The target is a DUF4398 domain-containing protein from Pseudomonas.

Target sequence: MLQRLSVTLLVSSFALLAACATHVDSTSEASFSASMVAISQGLDLEQKAAFDRALTVVREAYGLDRARMAKALDGKDAEDVLDLAADIREKQDEAALAQAEKDQAAHLESSKANLAQYTEHCEALEAKRLAEDPDSRGPSRFEAHVCASADSYERTVDNLEEMTAQQYKDADKDTISQLKLD

Starting binder: MSSSSSRAARLLRALRALQEAINQIISYLFDLEFSSDSDSEDIEDAIEFLMRLRAKNQRALLRASRQA

This is the structural model for those sequences.
């Protein structure tokens, strides 16, 4: 009787410990560490790798604010942590795309100003050359450079107007004039 | 700490100010070139140098904006 009650209590205690080990417990640093180890031990190798990547995303998002991170993780199982990391990545990607839209608009505005300036100077240099020598067969090296710069900015403006924000985010900004879209 | 974020913001502002200054000097040098009856190799060389410097500064601006 007493030995059978002891086995029942042992099994019940073990089941309660196993249930607690399936969720993050942020009550203390010790319980947090122990619950992370216990969760990871319940995962296969592929699941462990995914869980570790998800934790990295969460840790980087909260940075030095470990208390807020621990609170956000508290009570979560492995799948919940993966979902939290996915939500964080989605918000980070949305913010990065929004920033790229702003940067693209500023780059377009600056490129239009440069295009207007170099086009004006290119045309003025040609007019001056032909007025001084009507039989001129072509531009000087300097005029050619200025006019080539106008052409390069024209291609840059055209590409910036056609690019999506994602394409702009991924592009090499030094070579936008050379991109072939579609 | 916040000092690295503040440094990045100051760098970005400095590079933007440099870009504006380069643009103003290029514009001024073109005005000098057009007001002269003959071409000046020194003015043209200065314009071409500043065009290259502007390109380098634009690359620095793009790198700095990614860090900020």
């Amino acid at each position: 009787m007493l030995q059978r009650l002891s086995v029942t209590l042992l099994v019940s205690s073990f089941a309660l410990l196993a249930a607690c080990a399936t969720h993050v417990d942020s009550t203390s640093e010790a319980s947090f560490s122990a619950s992370m180890v216990a969760i990871s031990q319940g995962l296969d190798l592929e699941q462990k790798a995914a869980f570790d990547r998800a934790l990295t995303v969460v840790r980087e998002a909260y940075g030095l604010d470990r208390a807020r991170m621990a609170k956000a993780l508290d009570g979560k199982d492995a799948e919940d942590v993966l979902d939290l990391a996915a939500d964080i990545r989605e918000k980070q990607d949305e913010a990065a795309l929004a920033q790229a839209e702003k940067d693209q608009a500023a780059h377009l505005e600056s490129s239009k100003a440069n295009l207007a300036q170099y086009t004006e100077h290119c045309e003025a240099l040609e007019a001056k050359r032909l007025a001084e020598d009507p039989d001129s067969r072509g531009p000087s090296r300097f005029e050619a450079h200025v006019c080539a710069s106008a052409d390069s900015y024209e291609r840059t403006v055209d590409n910036l107007e056609e690019m999506t924000a994602q394409q702009y985010k991924d592009a090499d900004k030094d070579t936008i004039s050379q991109l072939k879209l579609d | 700490m916040s000092s690295s974020s503040s440094r990045a913001a100051r760098l970005l502002r400095a590079l933007r100010a440099l870009q504006e200054a380069i643009n103003q000097i290029i514009s001024y040098l073109f005005d000098l070139e057009f007001s002269s009856d003959s071409d000046s190799e020194d003015i043209e060389d200065a314009i071409e140098f500043l065009m290259r410097l502007r390109a380098k500064n634009q690359r620095a601006l793009l790198r700095a904006s990614r860090q900020a």

All structures and binding effects described here are computed predictions, not measurements.

## Variant 1

The mutations are F to I at position 34 and L to I at position 62. In the binder's first helix, F34 rests against target H121, A124 and L125; in its second, L62 meets target K173.

Swapping in this pair is predicted to give a stronger binder. I34 keeps A124 and L125, I62 adds target H107 and I176, and binder R54 gains a hydrogen bond to target N114. Either isoleucine may fit better. This variant becomes the current lead.

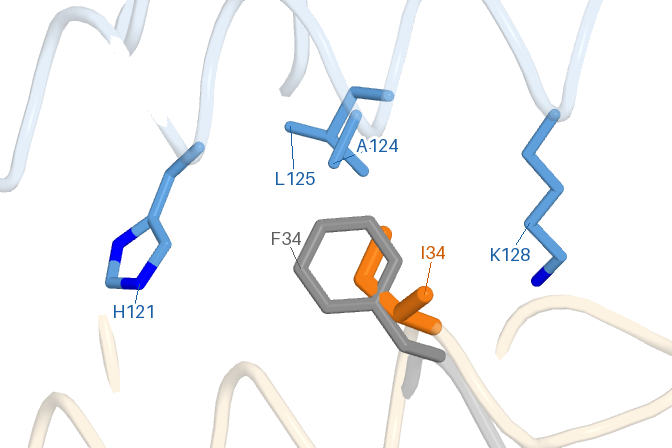
F to I at position 34 near target H121, A124, L125 and K128, with the old side chain gray, the new one orange and target residues blue. Only one of the repeated predictions is pictured each time, with dashes for its possible hydrogen bonds; the text goes by what most predictions agree on, which may be fewer bonds.

## Variant 2

The second helix takes E to P at position 48 and R to G at position 59. E48 forms a salt bridge with target R141, lies against F142 and hydrogen-bonds to H145. R59 only grazes the target around D174.

In this model, the binder appears worse at binding, so the lead stands. P48 keeps only a contact with H145, and G59 has no stable partner. Proline and glycine both tend to destabilize helices, which may matter more than the lost bonds.

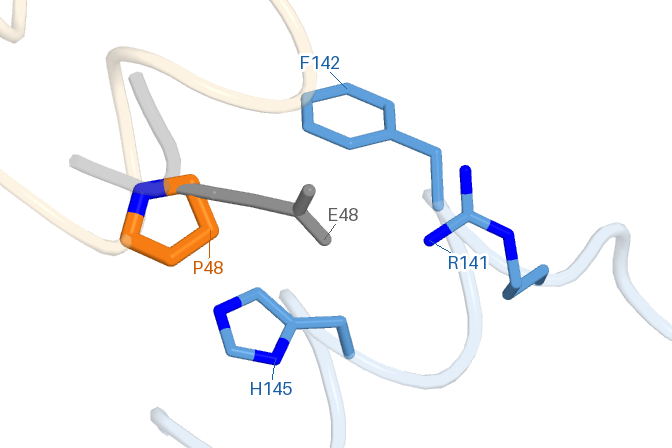
E to P at position 48, near target R141, F142 and H145.

## Variant 3

This variant has E to D at position 33 and R to N at position 52. Binder E33 makes a backbone hydrogen bond with target K128, and binder R52 touches target D182.

The predicted binding outlook is neutral, and the lead stays. D33 keeps that bond and adds one to target H121, while N52 disengages and binder D39 loses its salt bridge to K128. Gains and losses may cancel.

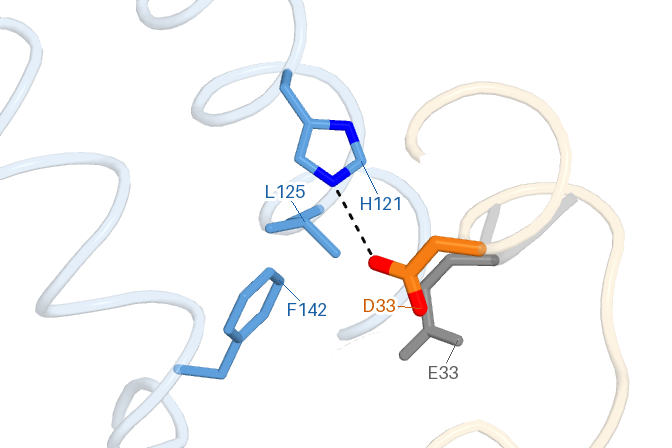
E to D at position 33, near target H121, L125 and F142.

## Variant 4

The mutations are F to M at position 30, E to M at position 33 and E to F at position 48. F30, in the first helix, sits against target H121, F142 and V146. E33 bonds to target K128, and E48 engages target R141, F142 and H145.

The computed effect on binding is strongly negative, and the variant is dropped. M30 keeps the same neighbors, but positions 33 and 48 now make only nonpolar contacts, and binder R54 loses its hydrogen bonds to target N114 and Q117. Losing the ring at 30, the polar bonds or both could be responsible.

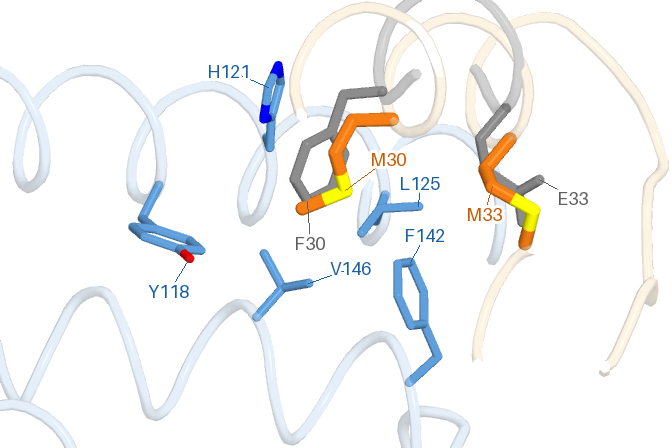
F to M at position 30 and E to M at position 33, near target Y118, H121, L125, F142 and V146.

## Variant 5

The second helix takes E to H at position 44 and R to K at position 52. E44 leans on target F142, and R52 on target D182.

Swapping these in is expected to weaken binding, so neither is kept. H44 still meets F142, but K52 has no lasting contact. The bonds from binder D39 to target K128 and binder E48 to target H145 also disappear, though the contacts leave the cause unclear.

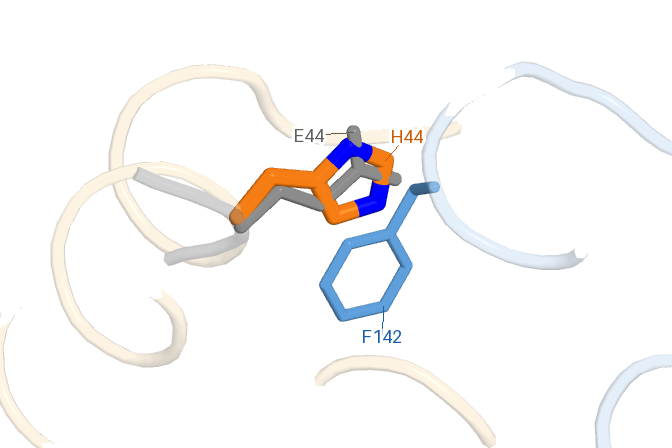
E to H at position 44, beside target F142.

## Variant 6

Here the mutations are N to L at position 23 and I to L at position 62. N23, in the first helix, brushes target N114 and Q117, while I62 contacts target H107, K173 and I176.

In this model, binding appears no better or worse, and the lead is unchanged. L23 settles against Q117 with a backbone hydrogen bond. L62 loses I176, and binder E48 loses its polar bonds, perhaps offsetting that gain.

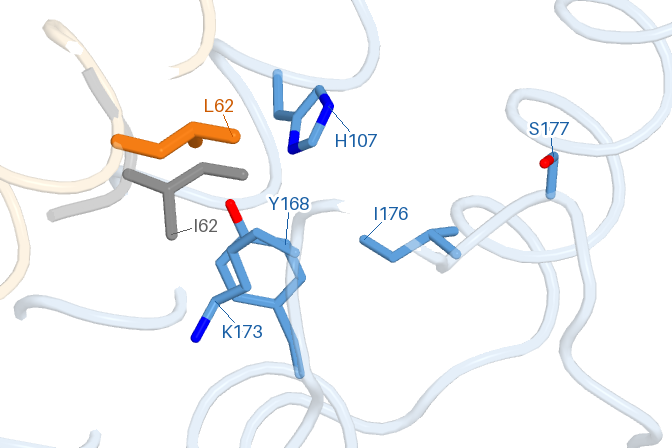
I to L at position 62, near target H107, Y168, K173, I176 and S177.

## Variant 7

This variant combines F to L at position 30 with E to M at position 44. Both original residues touch target F142, and F30 also meets H121 and V146.

The predicted outlook is strongly negative, so the lead holds. The binder cannot be placed reliably on the target, leaving no contacts to read. Leucine may lack the broad, flat surface that this site seems to favor, although M44 could contribute.

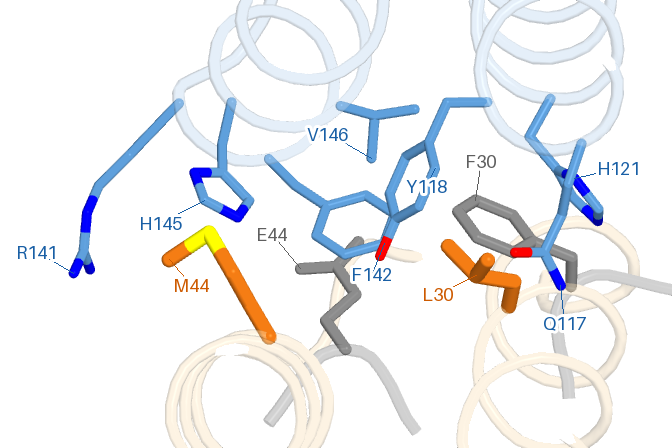
F to L at position 30 and E to M at position 44, near target Y118, H121, R141, F142 and V146.

## Variant 8

The mutations are F to D at position 30 and A to R at position 55. F30 lies against target H121, F142 and V146; A55, in the second helix, skims target L179 and D182.

The modelled effect on binding is severely negative, and both are discarded. No dependable binding geometry emerges. A small, charged aspartate probably suits this largely hydrophobic site poorly, but the much larger R55 is not tested separately.

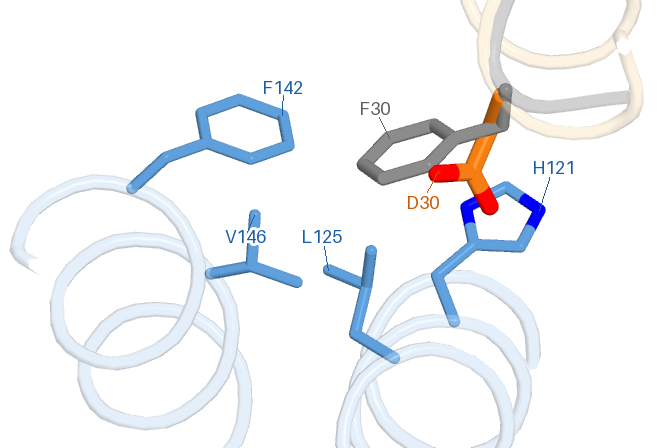
F to D at position 30, laid onto the earlier design's pose, near target H121, L125, F142 and V146.

## Variant 9

Next come D to G at position 39 and I to R at position 62. D39, in the loop between the binder's helices, forms a salt bridge with target K128. I62 touches target H107, K173 and I176.

Swapping in the pair is predicted to strengthen binding. G39 hardly reaches K128, but R62 keeps H107 and forms a salt bridge with target D174. That charge pairing is a plausible source of the gain, and glycine might also relax the loop. Both mutations enter the current lead.

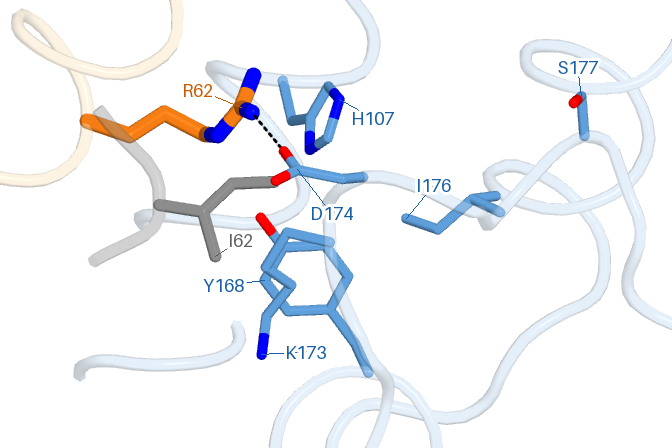
I to R at position 62, near target H107, K173, D174 and I176.

## Variant 10

The mutations are I to Y at position 26 and R to E at position 54. I26, in the first helix, lightly contacts target Q117 and H121. R54, in the second, hydrogen-bonds to target Q117 and Y118.

In this model, the binder appears far worse at binding, and the lead is retained. The binder shifts: Y26 and E54 both bond to target H145, while binder E44 and E48 leave target F142. Tyrosine's bulk or the charge reversal may dislodge it, since glutamate cannot donate hydrogen bonds as arginine does.

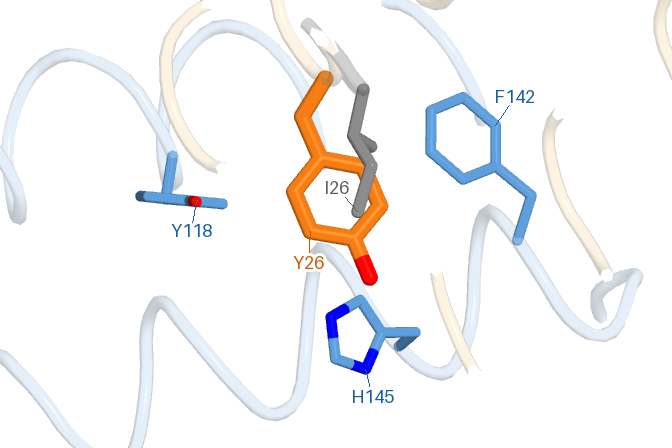
I to Y at position 26, with the old binder laid onto the new pose, near target Y118, F142 and H145.

## Variant 11

This variant has F to K at position 30, E to L at position 48 and R to T at position 54. In the current lead, F30 rests on target H121, A124 and L125. E48 engages target R141, F142 and H145, and R54 bonds to target Q117 and Y118.

The computed binding outlook is sharply negative, so nothing carries forward. K30 finds a salt bridge with target E120 but leaves A124 and L125. L48 keeps only nonpolar contacts, and T54 just grazes target N114. The new bridge apparently cannot repay the lost ring and polar bonds.

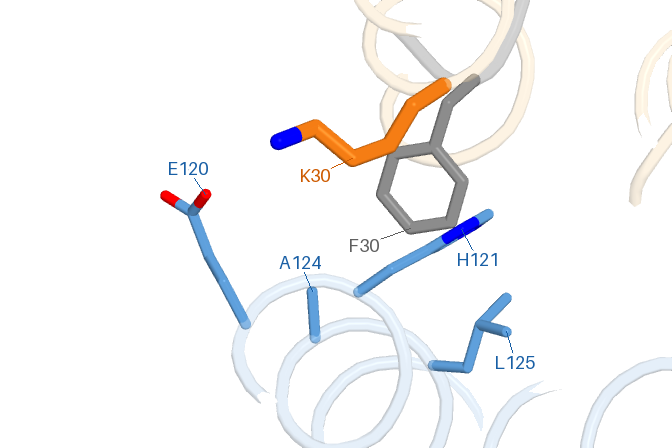
F to K at position 30, near target E120, H121, A124 and L125.

## Variant 12

The mutations are N to E at position 23, I to W at position 47 and R to Y at position 54. N23 brushes target Q117, I47 in the second helix contacts target F142, and R54 bonds to target Q117 and Y118.

The predicted effect on binding is strongly negative, and the variant is set aside. The binder docks differently, with E23 on F142, W47 on Y118, and Y54 on target L125 and F142. The large rings may not fit the original arrangement.

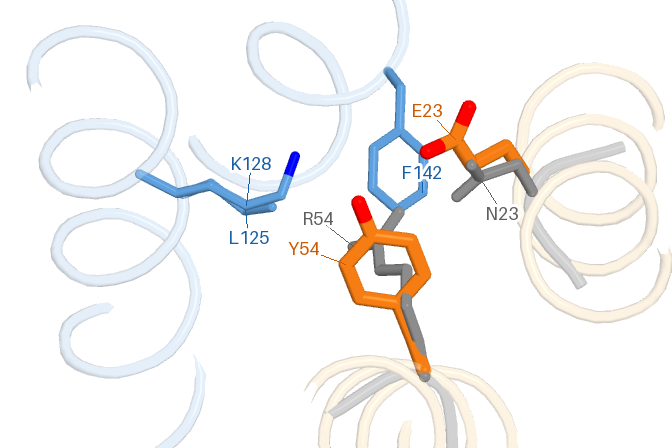
R to Y at position 54 and N to E at position 23, with the old binder laid onto the new pose, near target L125, K128 and F142.

## Variant 13

This variant pairs I to M at position 34 with I to L at position 47. I34 touches target A124 and L125, and I47 touches target F142.

Swapping these in is expected to leave an about equally good binder, and the lead stays. M34 extends to target K128, L47 keeps F142, and binder R59 replaces R62 in the salt bridge to target D174. Both mutated sites seem to tolerate a similar hydrophobic side chain.

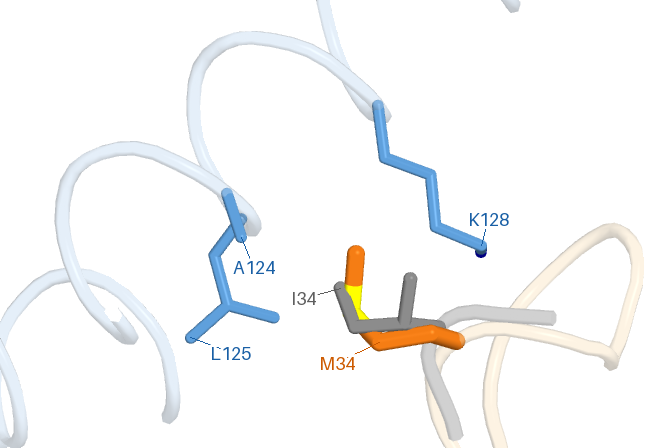
I to M at position 34, near target A124, L125 and K128.

## Variant 14

The mutations are F to V at position 30 and E to F at position 44. F30 covers target H121, A124 and L125, while E44 meets target F142.

In this model, the binder appears much worse at binding, so neither is adopted. Its placement is too uncertain to assign contacts. Valine is small and a poor helix former, and a ring at 44 evidently does not compensate and may itself interfere.

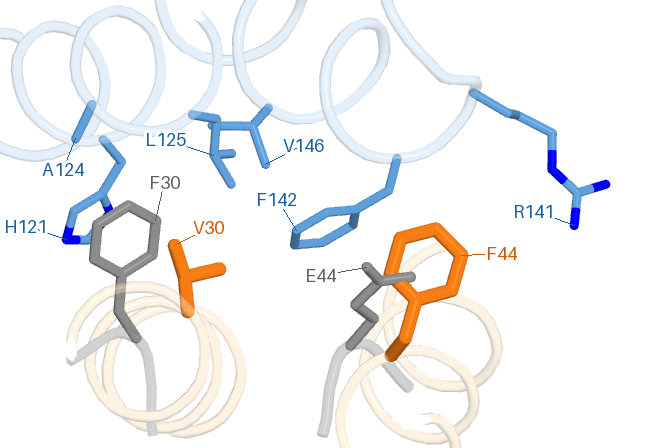
F to V at position 30 and E to F at position 44, near target H121, A124, L125, R141 and F142.

## Variant 15

The mutations are E to N at position 33, I to M at position 34 and R to K at position 54. E33 makes a backbone hydrogen bond with target K128, I34 contacts target A124 and L125, and R54 bonds to target Q117 and Y118.

The predicted binding outlook is positive, and this becomes the current lead. N33 makes little contact, while M34 keeps its neighbors and takes over the backbone bond to K128. K54 bonds to target N114 as well as Q117 and Y118. M34 brought no net gain in variant 13, so lysine's fit among these polar groups is a plausible, though unisolated, explanation.

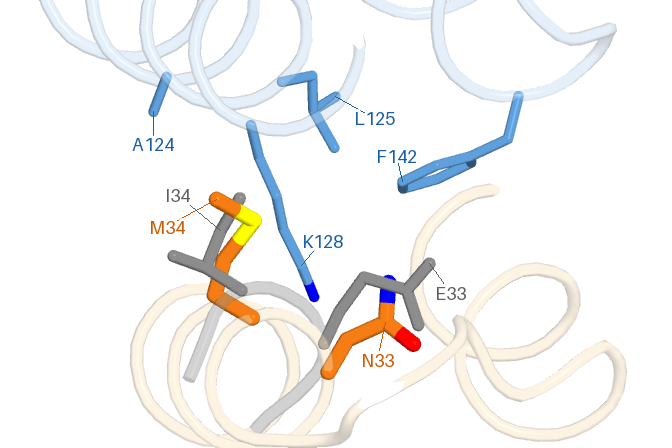
I to M at position 34 and E to N at position 33, near target A124, L125, K128 and F142.

## Variant 16

This variant has F to P at position 30, A to K at position 55 and R to W at position 62. F30 rests on target H121, A124 and L125, and A55 skims target Y153. R62 hydrogen-bonds to target H107 and forms a salt bridge with D174.

The modelled effect on binding is severely negative, and the lead stands. No trustworthy complex is predicted. Proline probably distorts the first helix besides removing the ring, and tryptophan cannot supply the charge that pairs with D174.

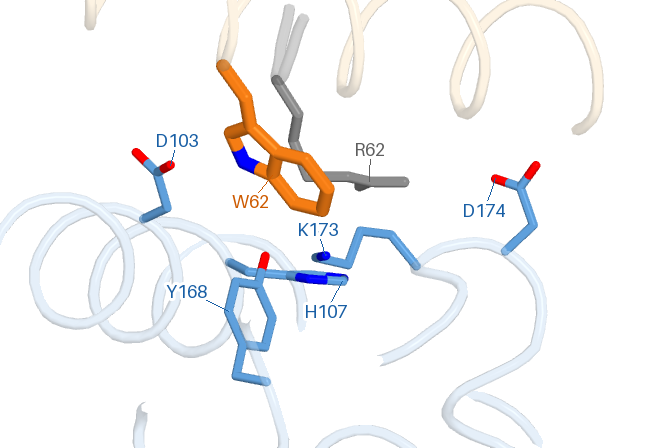
R to W at position 62, near target D103, H107, K173 and D174.

## Variant 17

The mutations are F to L at position 30, N to W at position 33 and E to W at position 44. F30 contacts target H121, A124 and L125. N33 grazes target K128 and F142, and E44 leans on F142.

Swapping in all three is predicted to give a far weaker binder, so they are dropped. As with L30 in variant 7, the binder's position is unresolved. Nearby tryptophans do not seem to stand in for F30 and may crowd the site.

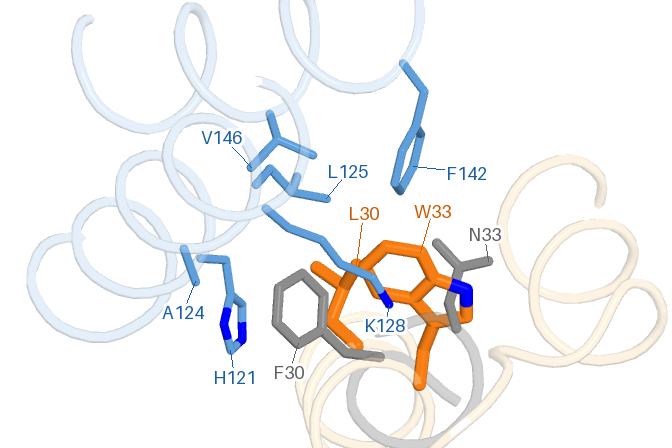
F to L at position 30 and N to W at position 33, near target H121, A124, L125, K128 and F142.

## Variant 18

The second helix takes E to K at position 44 and E to L at position 48. Both glutamates touch target F142, and E48 also bonds to target R141 and H145.

In this model, binding appears essentially unchanged, and the lead is kept. K44 and L48 hold on to F142, and L48 still touches H145, but binder positions 45 and 48 lose their salt bridges to R141. Nonpolar contact may matter more than charge here, which also suggests L48 was not the main problem in variant 11.

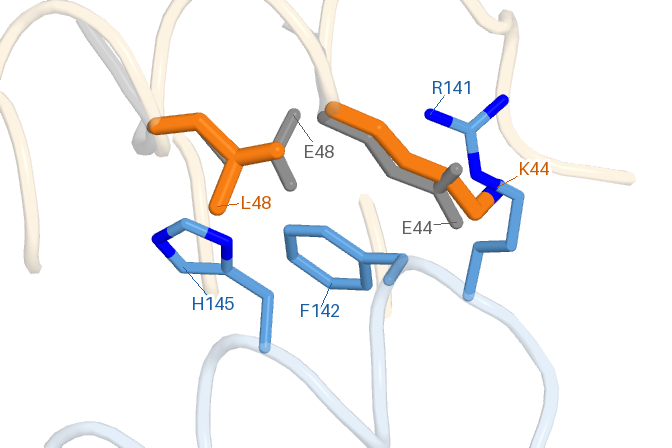
E to L at position 48 and E to K at position 44, near target R141, F142 and H145.

## What this target wants

The best design is variant 15, with a confidently modelled interface and far better predicted binding than the start. It carries N33, M34, G39, K54 and R62.

Final binder: MSSSSSRAARLLRALRALQEAINQIISYLFDLNMSSDSGSEDIEDAIEFLMRLKAKNQRALRRASRQA

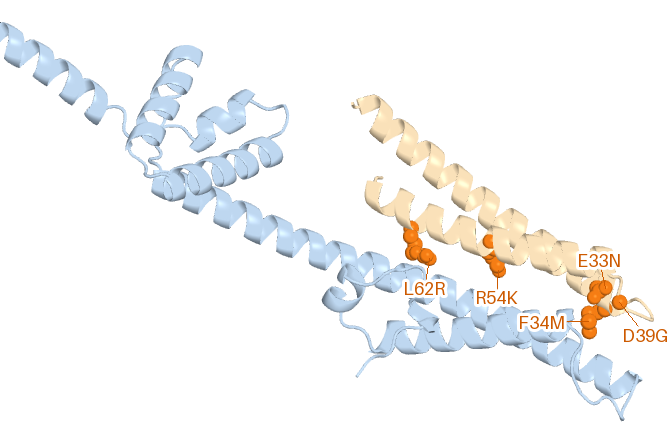
The final complex, with the target pale blue, the binder pale orange and side chains that differ from the start as orange spheres.

The predictions favor phenylalanine at binder position 30, against target H121, A124 and L125. Every variant that replaces it fares far worse, though each also carries other mutations. Beside it, they favor an aliphatic residue at 34, methionine or isoleucine, against A124 and L125. Backbone hydrogen bonds from binder M34 and S36 hold target K128, while the salt bridge from position 39 seems dispensable.

On the binder's second helix, positions 44, 47 and 48 surround target F142, and M51 contacts target Y118 and V146. Isoleucine or leucine suits 47. Glutamates serve at 44 and 48, but lysine and leucine together do about as well, so salt bridges to target R141 appear optional.

Farther along, the predictions favor long, positively charged hydrogen-bond donors: lysine at 54 for target N114, Q117 and Y118, and arginine at 62 for target H107 and D174. Binder Q58 adds a bond to N114, and R59 also pairs with D174.

The predictions disfavor replacing F30, putting an acidic, short or aromatic residue at 54, placing proline within either helix, and adding bulky rings at the interface. Because these changes all come in combination, the warnings are inferences from recurring patterns.